# Side-chain requirements of a minibinder against a Curtobacterium UPF0102 protein

The surface covered by the binder comprised a helix of the target, the loop and strand that follow it, and parts of the neighbouring loops. The target was the UPF0102 protein DEI97_010465 from Curtobacterium, and the minibinder was 63 residues long.

Target sequence: MTNRADRPDVGGALPRRDPRRTTGNVGEDHAVEWLERHGFSIIDRNWRCARGEVDIVARDGDTIVFIEVKTRTGQTTGHPLEAVTPRKLARIRQLVPAWFHAHRDQTARAIRIDCIAVTMIADHVAIEHVEALG

Starting binder: MILSWEPEDTKKQQQMANFRWGAQGDVGPNASEEEFRATLRVVYEQNAEAVKDYGIKWEDFFQ

In silico complex, binder last:
Amino acid sequence: MTNRADRPDVGGALPRRDPRRTTGNVGEDHAVEWLERHGFSIIDRNWRCARGEVDIVARDGDTIVFIEVKTRTGQTTGHPLEAVTPRKLARIRQLVPAWFHAHRDQTARAIRIDCIAVTMIADHVAIEHVEALG
Amino acid sequence: MILSWEPEDTKKQQQMANFRWGAQGDVGPNASEEEFRATLRVVYEQNAEAVKDYGIKWEDFFQ
């Protein structure tokens, strides 16, 4: 949700110095920190090709994991996190050859797609890791 | 489904496995060979540079 314009801690006459731009960027940072604490090695962030984008690519042992990060703030209802759509999953699957083409030094015994959901409420951050979306 | 590489596979074989993995996401357990082949064709055409650089020919998928 929020952007830098909604931060209440800016109450003085002086403008804030170049604050970081989006909730998505902060959420992705939290996802990376969580992954590193849980034994993943980060290979790429925000990798793009002509066919699409992947938020994070990481190694978990012999598995290369393509990771979609979902970030939200201020959850006012208890509804579940939005799932990665079948169409998004298909697009991630279809760009995998392009990723390995660009990363010829990488090998894997398995390929997996995961989601990390980052929820930021006030000064708390909650991480959910949904393994093997399909 | 997750497709894995074997250690003895060549780089071409590994990349072909990636193409097959990319295609399987649109087919169900009862998908015909024709449906899978059509999806695989889409993945093949979307990745022309990899096809060229790894020397992958369309017919290689049917050995």

All structures and changes in binding were computed, and none was measured. Each mutant was made from, and compared with, the best design so far, called the incumbent. Swaps always refer to binder residues.

## 1. N47F

N47F, in a binder loop, came out behind in the prediction. Neither the starting design nor the mutant could be placed reliably on the target, so no contact explained the difference.

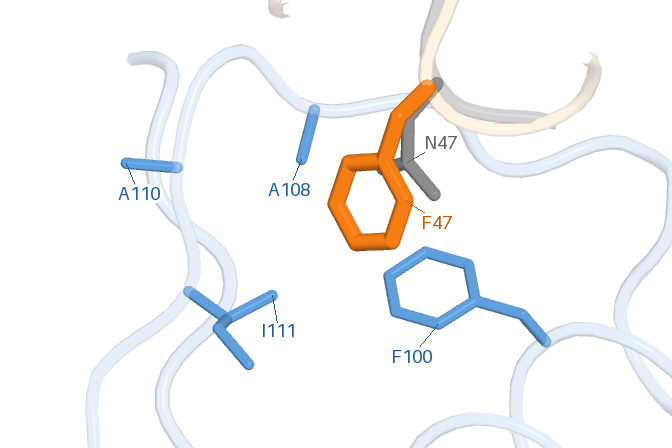
N47F near target F100, A108, A110 and I111, with the old binder laid onto the new pose, the old side chain gray, the new one orange and target residues blue. These views use one predicted model apiece and draw its polar contacts as dashes; the discussion ignores those that don't recur across predictions.

## 2. N18I

N18I, in the binder's first helix, was predicted to improve binding greatly and gave a new incumbent. The asparagine version had no dependable placement, whereas I18 rested against V96, P97 and F100 of the target helix. This nonpolar patch probably suited a branched hydrocarbon better than an amide, which is costly to bury without hydrogen-bond partners.

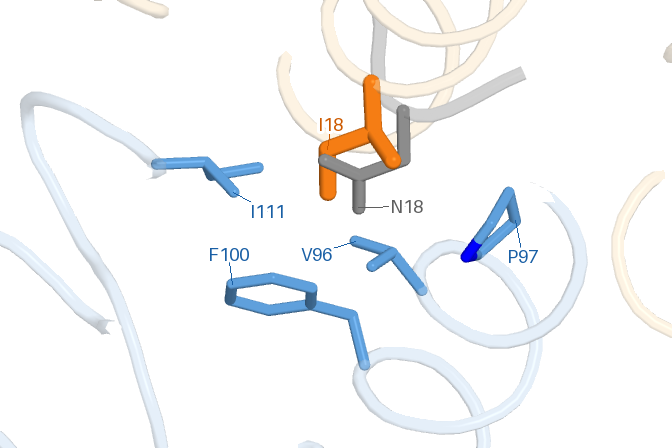
N18I with target V96, P97, F100 and I111.

## 3. L3R/K11E/Y54I

L3R/K11E/Y54I left predicted binding about the same and was not kept. Position 3 gave up its packing against target I111, while position 54 still only grazed target H101 and R104. E11 formed a salt bridge with target R104, which K11 had merely brushed, but binder D53 lost its own bridge to that arginine, and binder W5 its hydrogen bond to target A108. Gains and losses may have cancelled.

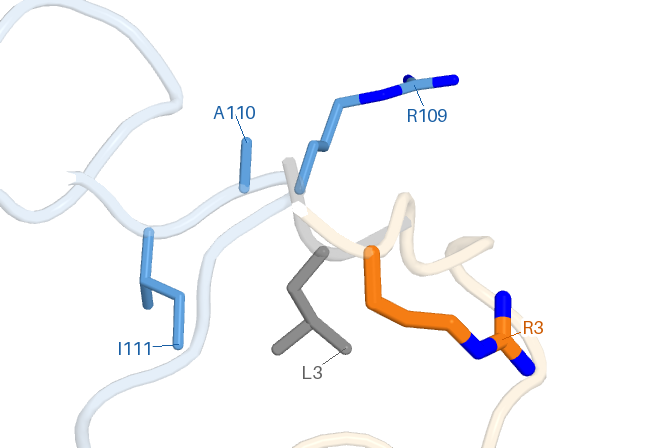
L3R with target R109, A110 and I111.

## 4. N47Y/D53L/Y54R

With N47Y/D53L/Y54R, the modelled interface deteriorated sharply. In the incumbent, N47 lay against target P97, D53 formed a hydrogen bond with target H101 and a salt bridge with target R104, and Y54 skimmed that same pair. The mutant had no reliable placement. Removing an acid and adding a base near R104 may have been unfavourable, although no swap was isolated.

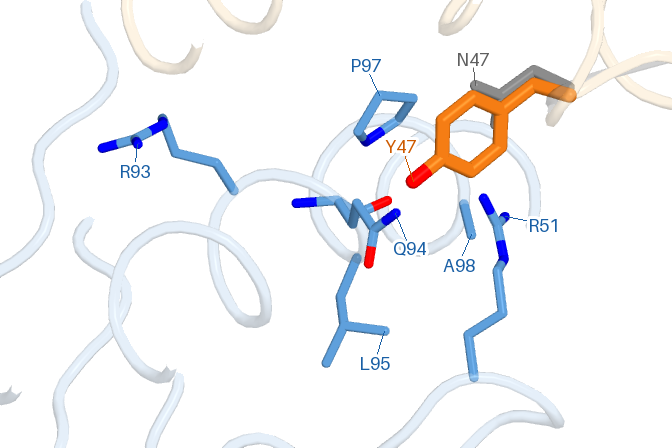
N47Y with target R51, R93, Q94 and P97, the mutant laid onto the earlier design's pose.

## 5. L3Y/I18Y/W21D

The L3Y/I18Y/W21D mutant was a far poorer predicted binder, with no well-defined position on the target. Previously, L3 had touched target I111, I18 had covered the helical patch, and W21 had lain across target R93, V96, I111 and I113. A charge and bulkier, more polar rings plausibly disrupted this largely hydrophobic cluster, but their effects could not be separated.

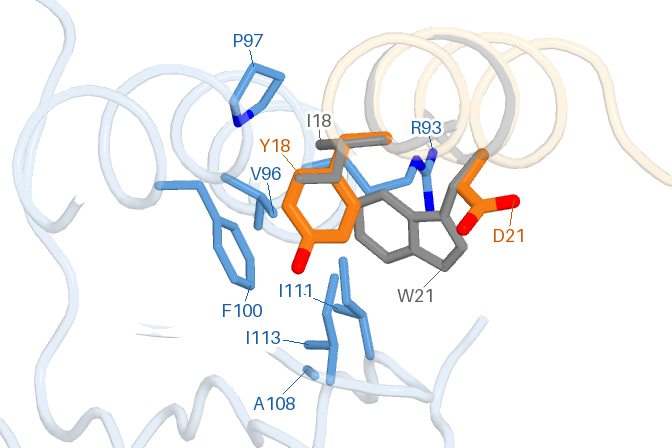
I18Y and W21D with target R93, V96, P97, F100, I111 and I113, the mutant laid onto the earlier design's pose.

## 6. Q14D/Q15I/A50L

Q14D/Q15I/A50L came out far behind in the prediction. Q15 had hydrogen-bonded to the backbone of target P97, which an isoleucine side chain cannot do, and I15 only brushed target F100. Position 14 lost a faint contact with target A108. L50 reached target P97 as well as the H101 that alanine had touched, and the binder's N-terminus shifted its pairing along the target strand. The lost hydrogen bond or the shift may have outweighed the added packing.

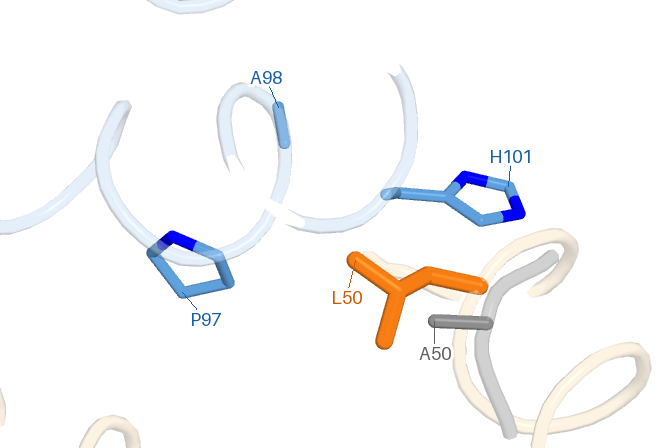
A50L with target P97, A98 and H101.

## 7. W21M

W21M was predicted to be severely damaging. The tryptophan had spanned R93 and V96 on the target helix and I111 and I113 on its strand; with methionine, the binder could no longer be placed with confidence. Hydrophobicity alone thus seemed insufficient, and the broad, rigid indole probably mattered.

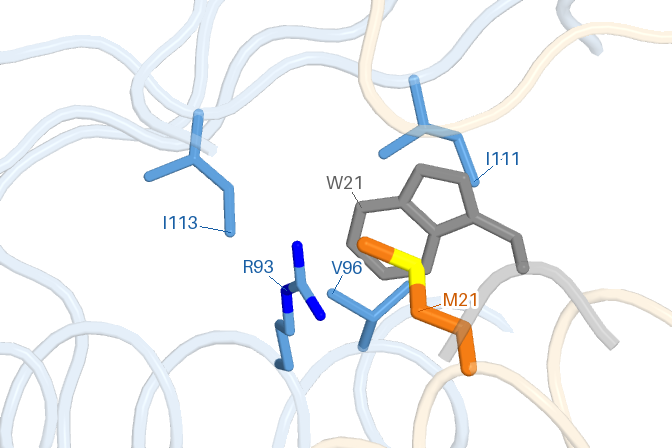
W21M with target R93, V96, I111 and I113.

## 8. L3W

L3W was predicted to be tolerated, and the incumbent stood. Tryptophan preserved the contact with target I111 and added packing and a backbone hydrogen bond with target A110. Binder W5, however, lost its hydrogen bond to target A108, perhaps offsetting these additions.

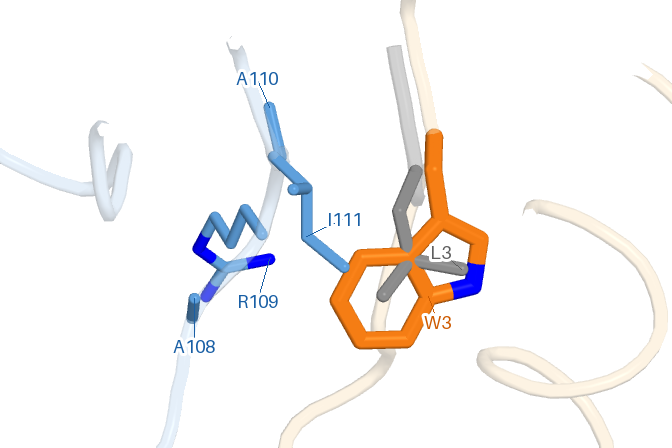
L3W with target A108, R109, A110 and I111.

## 9. I2L

I2L came out level in the prediction and was not retained. Both isomers only skimmed the target strand, isoleucine at A110 and I111, leucine at R109 and A110. Elsewhere, binder L3 and Q14 gained contacts with target R109 and Q106 respectively, while binder W5 lost its backbone hydrogen bond to R109.

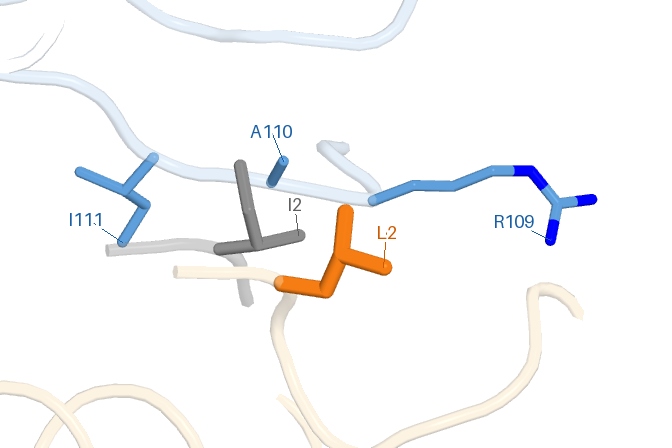
I2L with target R109, A110 and I111.

## 10. W5L

The modelled interface improved with W5L, which joined N18I in the incumbent. In the binder's N-terminal loop, W5 had rested on target A108 and hydrogen-bonded to A108 and R109. Leucine gave up the A108 bond but nestled against target A108, R109 and I111, pairing backbone to backbone with R109. The smaller side chain probably let this segment sit more snugly along the target strand.

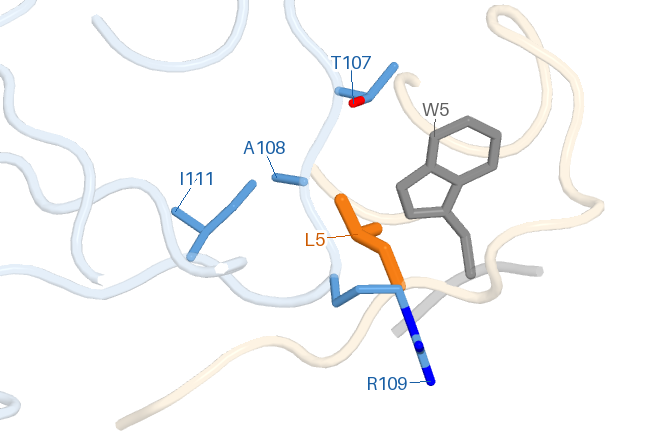
W5L with target T107, A108, R109 and I111.

## 11. A17K

A17K made no appreciable difference to predicted binding and was dropped. Although adjacent to binder I18, neither alanine nor lysine made lasting contact with the target, suggesting that this helical position faced away.

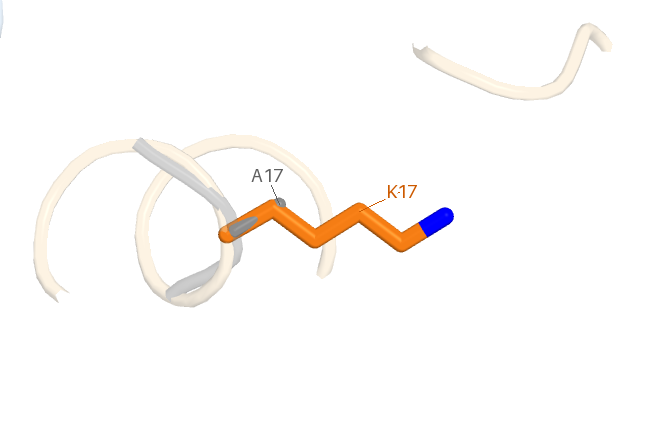
A17K, with no target residue near enough to be drawn.

## 12. S4Y

S4Y was predicted to be neutral, leaving the incumbent in place. Serine had grazed target R109 and A110, whereas tyrosine lay against A110. Covering so small a side chain apparently added little.

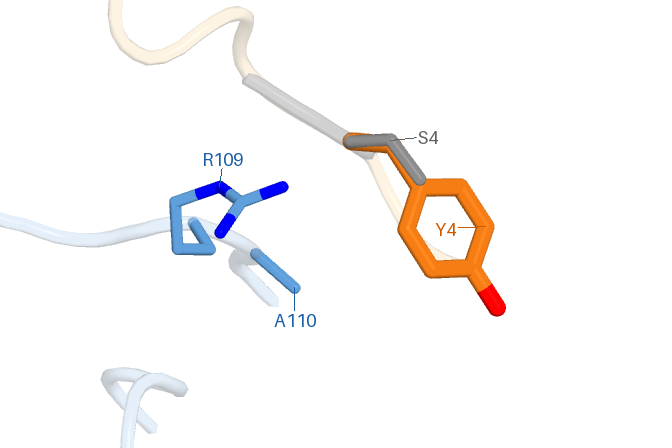
S4Y with target R109 and A110.

## 13. S4Y/G22I/A50I

S4Y/G22I/A50I gave a better predicted binder, and all three swaps were carried forward. Y4 again lay against target A110. Where G22 had scarcely reached target R93, I22 covered R93, Q94 and P97, and I50, in the third helix, extended alanine's contact with target H101 to P97. Binder Y54 gained a hydrogen bond to H101, while binder Q46, N47 and D53 lost contacts with target R51, P97 and R104 respectively.

Since S4Y alone had been neutral, fuller packing around the target helix was the likelier cause, although the contributions of G22I and A50I remained unresolved.

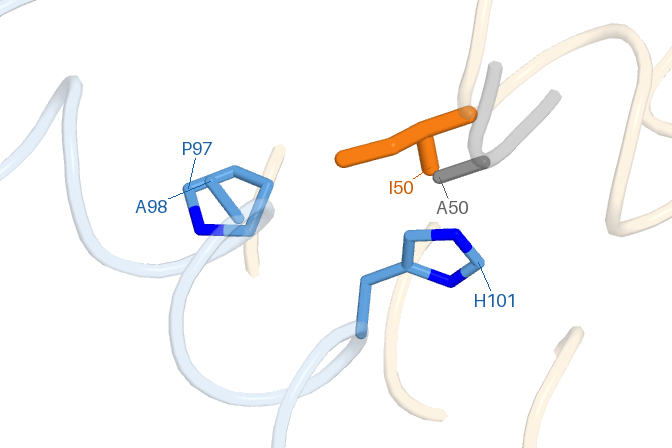
A50I with target P97, A98 and H101.

## 14. E8S/Q13L/A17K

E8S/Q13L/A17K roughly matched the incumbent in the prediction and was not adopted. None of these positions engaged the target consistently, before or after. A hydrogen bond to target R51 passed from binder N47 to the backbone of binder Q46, with no evident consequence.

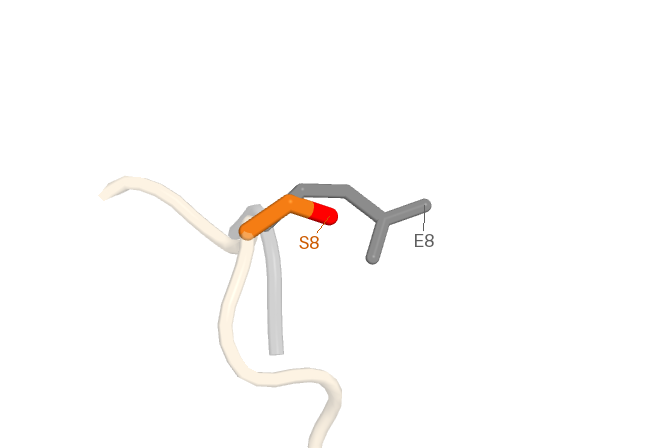
E8S, with no target residue near enough to be drawn.

## 15. I2R

I2R was predicted neither to improve nor to impair binding, and isoleucine was kept. Arginine preserved the packing against target R112 and A132 and formed a salt bridge with target E131. It also brought positive charge close to R112, and this repulsion may have balanced the attraction.

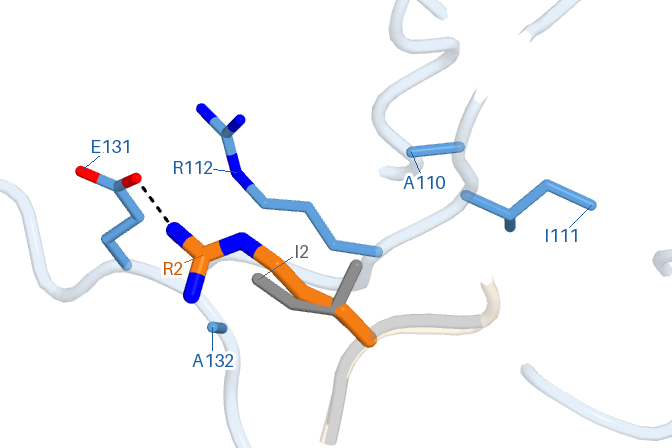
I2R with target R112, E131 and A132.

## 16. L3D

L3D was predicted to impair binding. Leucine had packed against target I111 and paired with its backbone, whereas aspartate only brushed target R109 and A110. Binder I2 took over the pairing with I111, and binder M1 lost its hold on target A132, L133 and G134. The segment appeared to have slipped, perhaps to keep a carboxylate off a nonpolar surface. Arginine had also forfeited the I111 packing without a net penalty, but alongside other swaps and in an earlier incumbent.

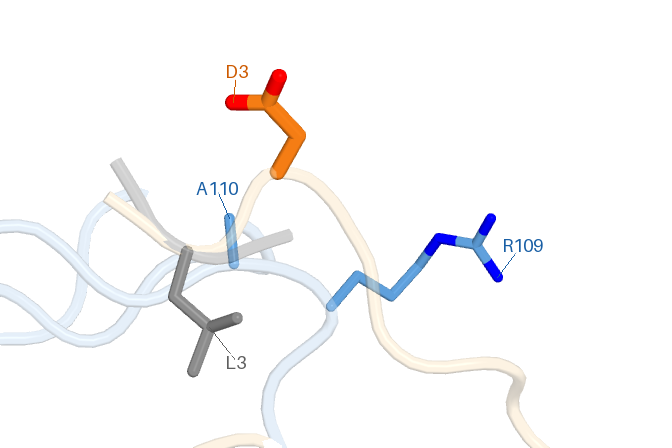
L3D with target R109 and A110, the old binder laid onto the new pose.

## 17. I18M

The modelled interface held steady with I18M, which did not displace the incumbent. Methionine touched the same target residues as isoleucine, V96, P97, F100 and I111, suggesting that nonpolar character and similar size mattered more than branching.

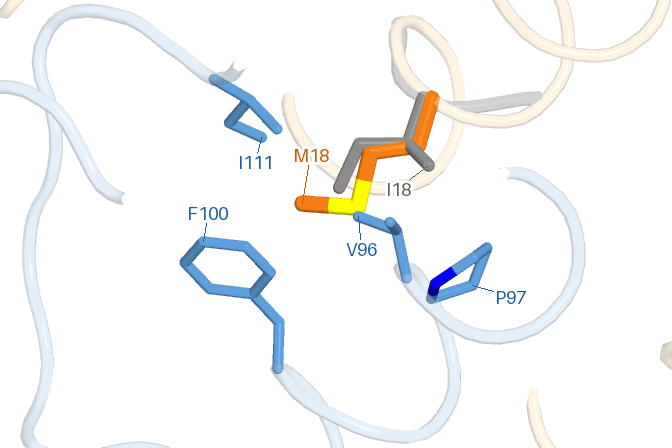
I18M with target V96, P97, F100 and I111.

## The resulting design and the target's preferences

The best design was mutant 13, which carried S4Y/W5L/N18I/G22I/A50I. It was a far better predicted binder than the start, and its interface was modelled with confidence.

Final binder: MILYLEPEDTKKQQQMAIFRWIAQGDVGPNASEEEFRATLRVVYEQNAEIVKDYGIKWEDFFQ

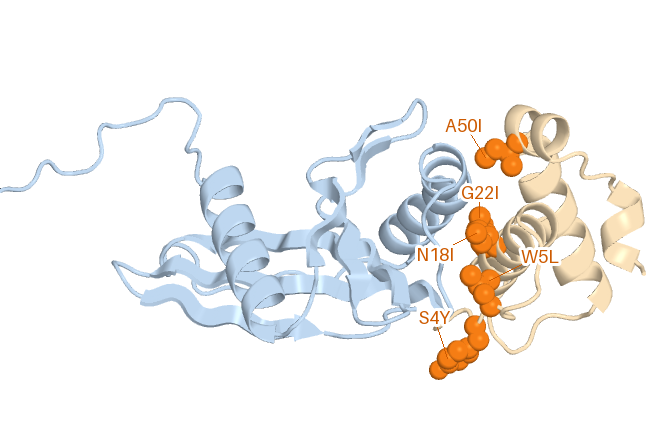
The whole final complex, with the target pale blue, the binder pale orange and side chains that differ from the start as orange spheres.

The predictions favoured a hydrophobic face on the binder's first helix, with isoleucine or methionine at position 18 over target V96, P97 and F100, and tryptophan at 21 between the target's helix and strand. Isoleucines at 22 and 50, flanking target P97, were favoured as part of a combination. Along the target strand, the preference was for backbone pairing, leucine over tryptophan at binder position 5, and a nonpolar residue at 3. Polar contacts bordered this core, joining binder Q15 to the backbone of target P97, binder D26 to target R93, and binder D53 and Y54 to target H101, though none was tested alone.

Binder positions 2, 8, 13 and 17 accepted the swaps tried without predicted gain. The predictions argued against asparagine at 18, aspartate at 3 and replacement of W21, and, less specifically, against the combinations that removed Q15 or D53.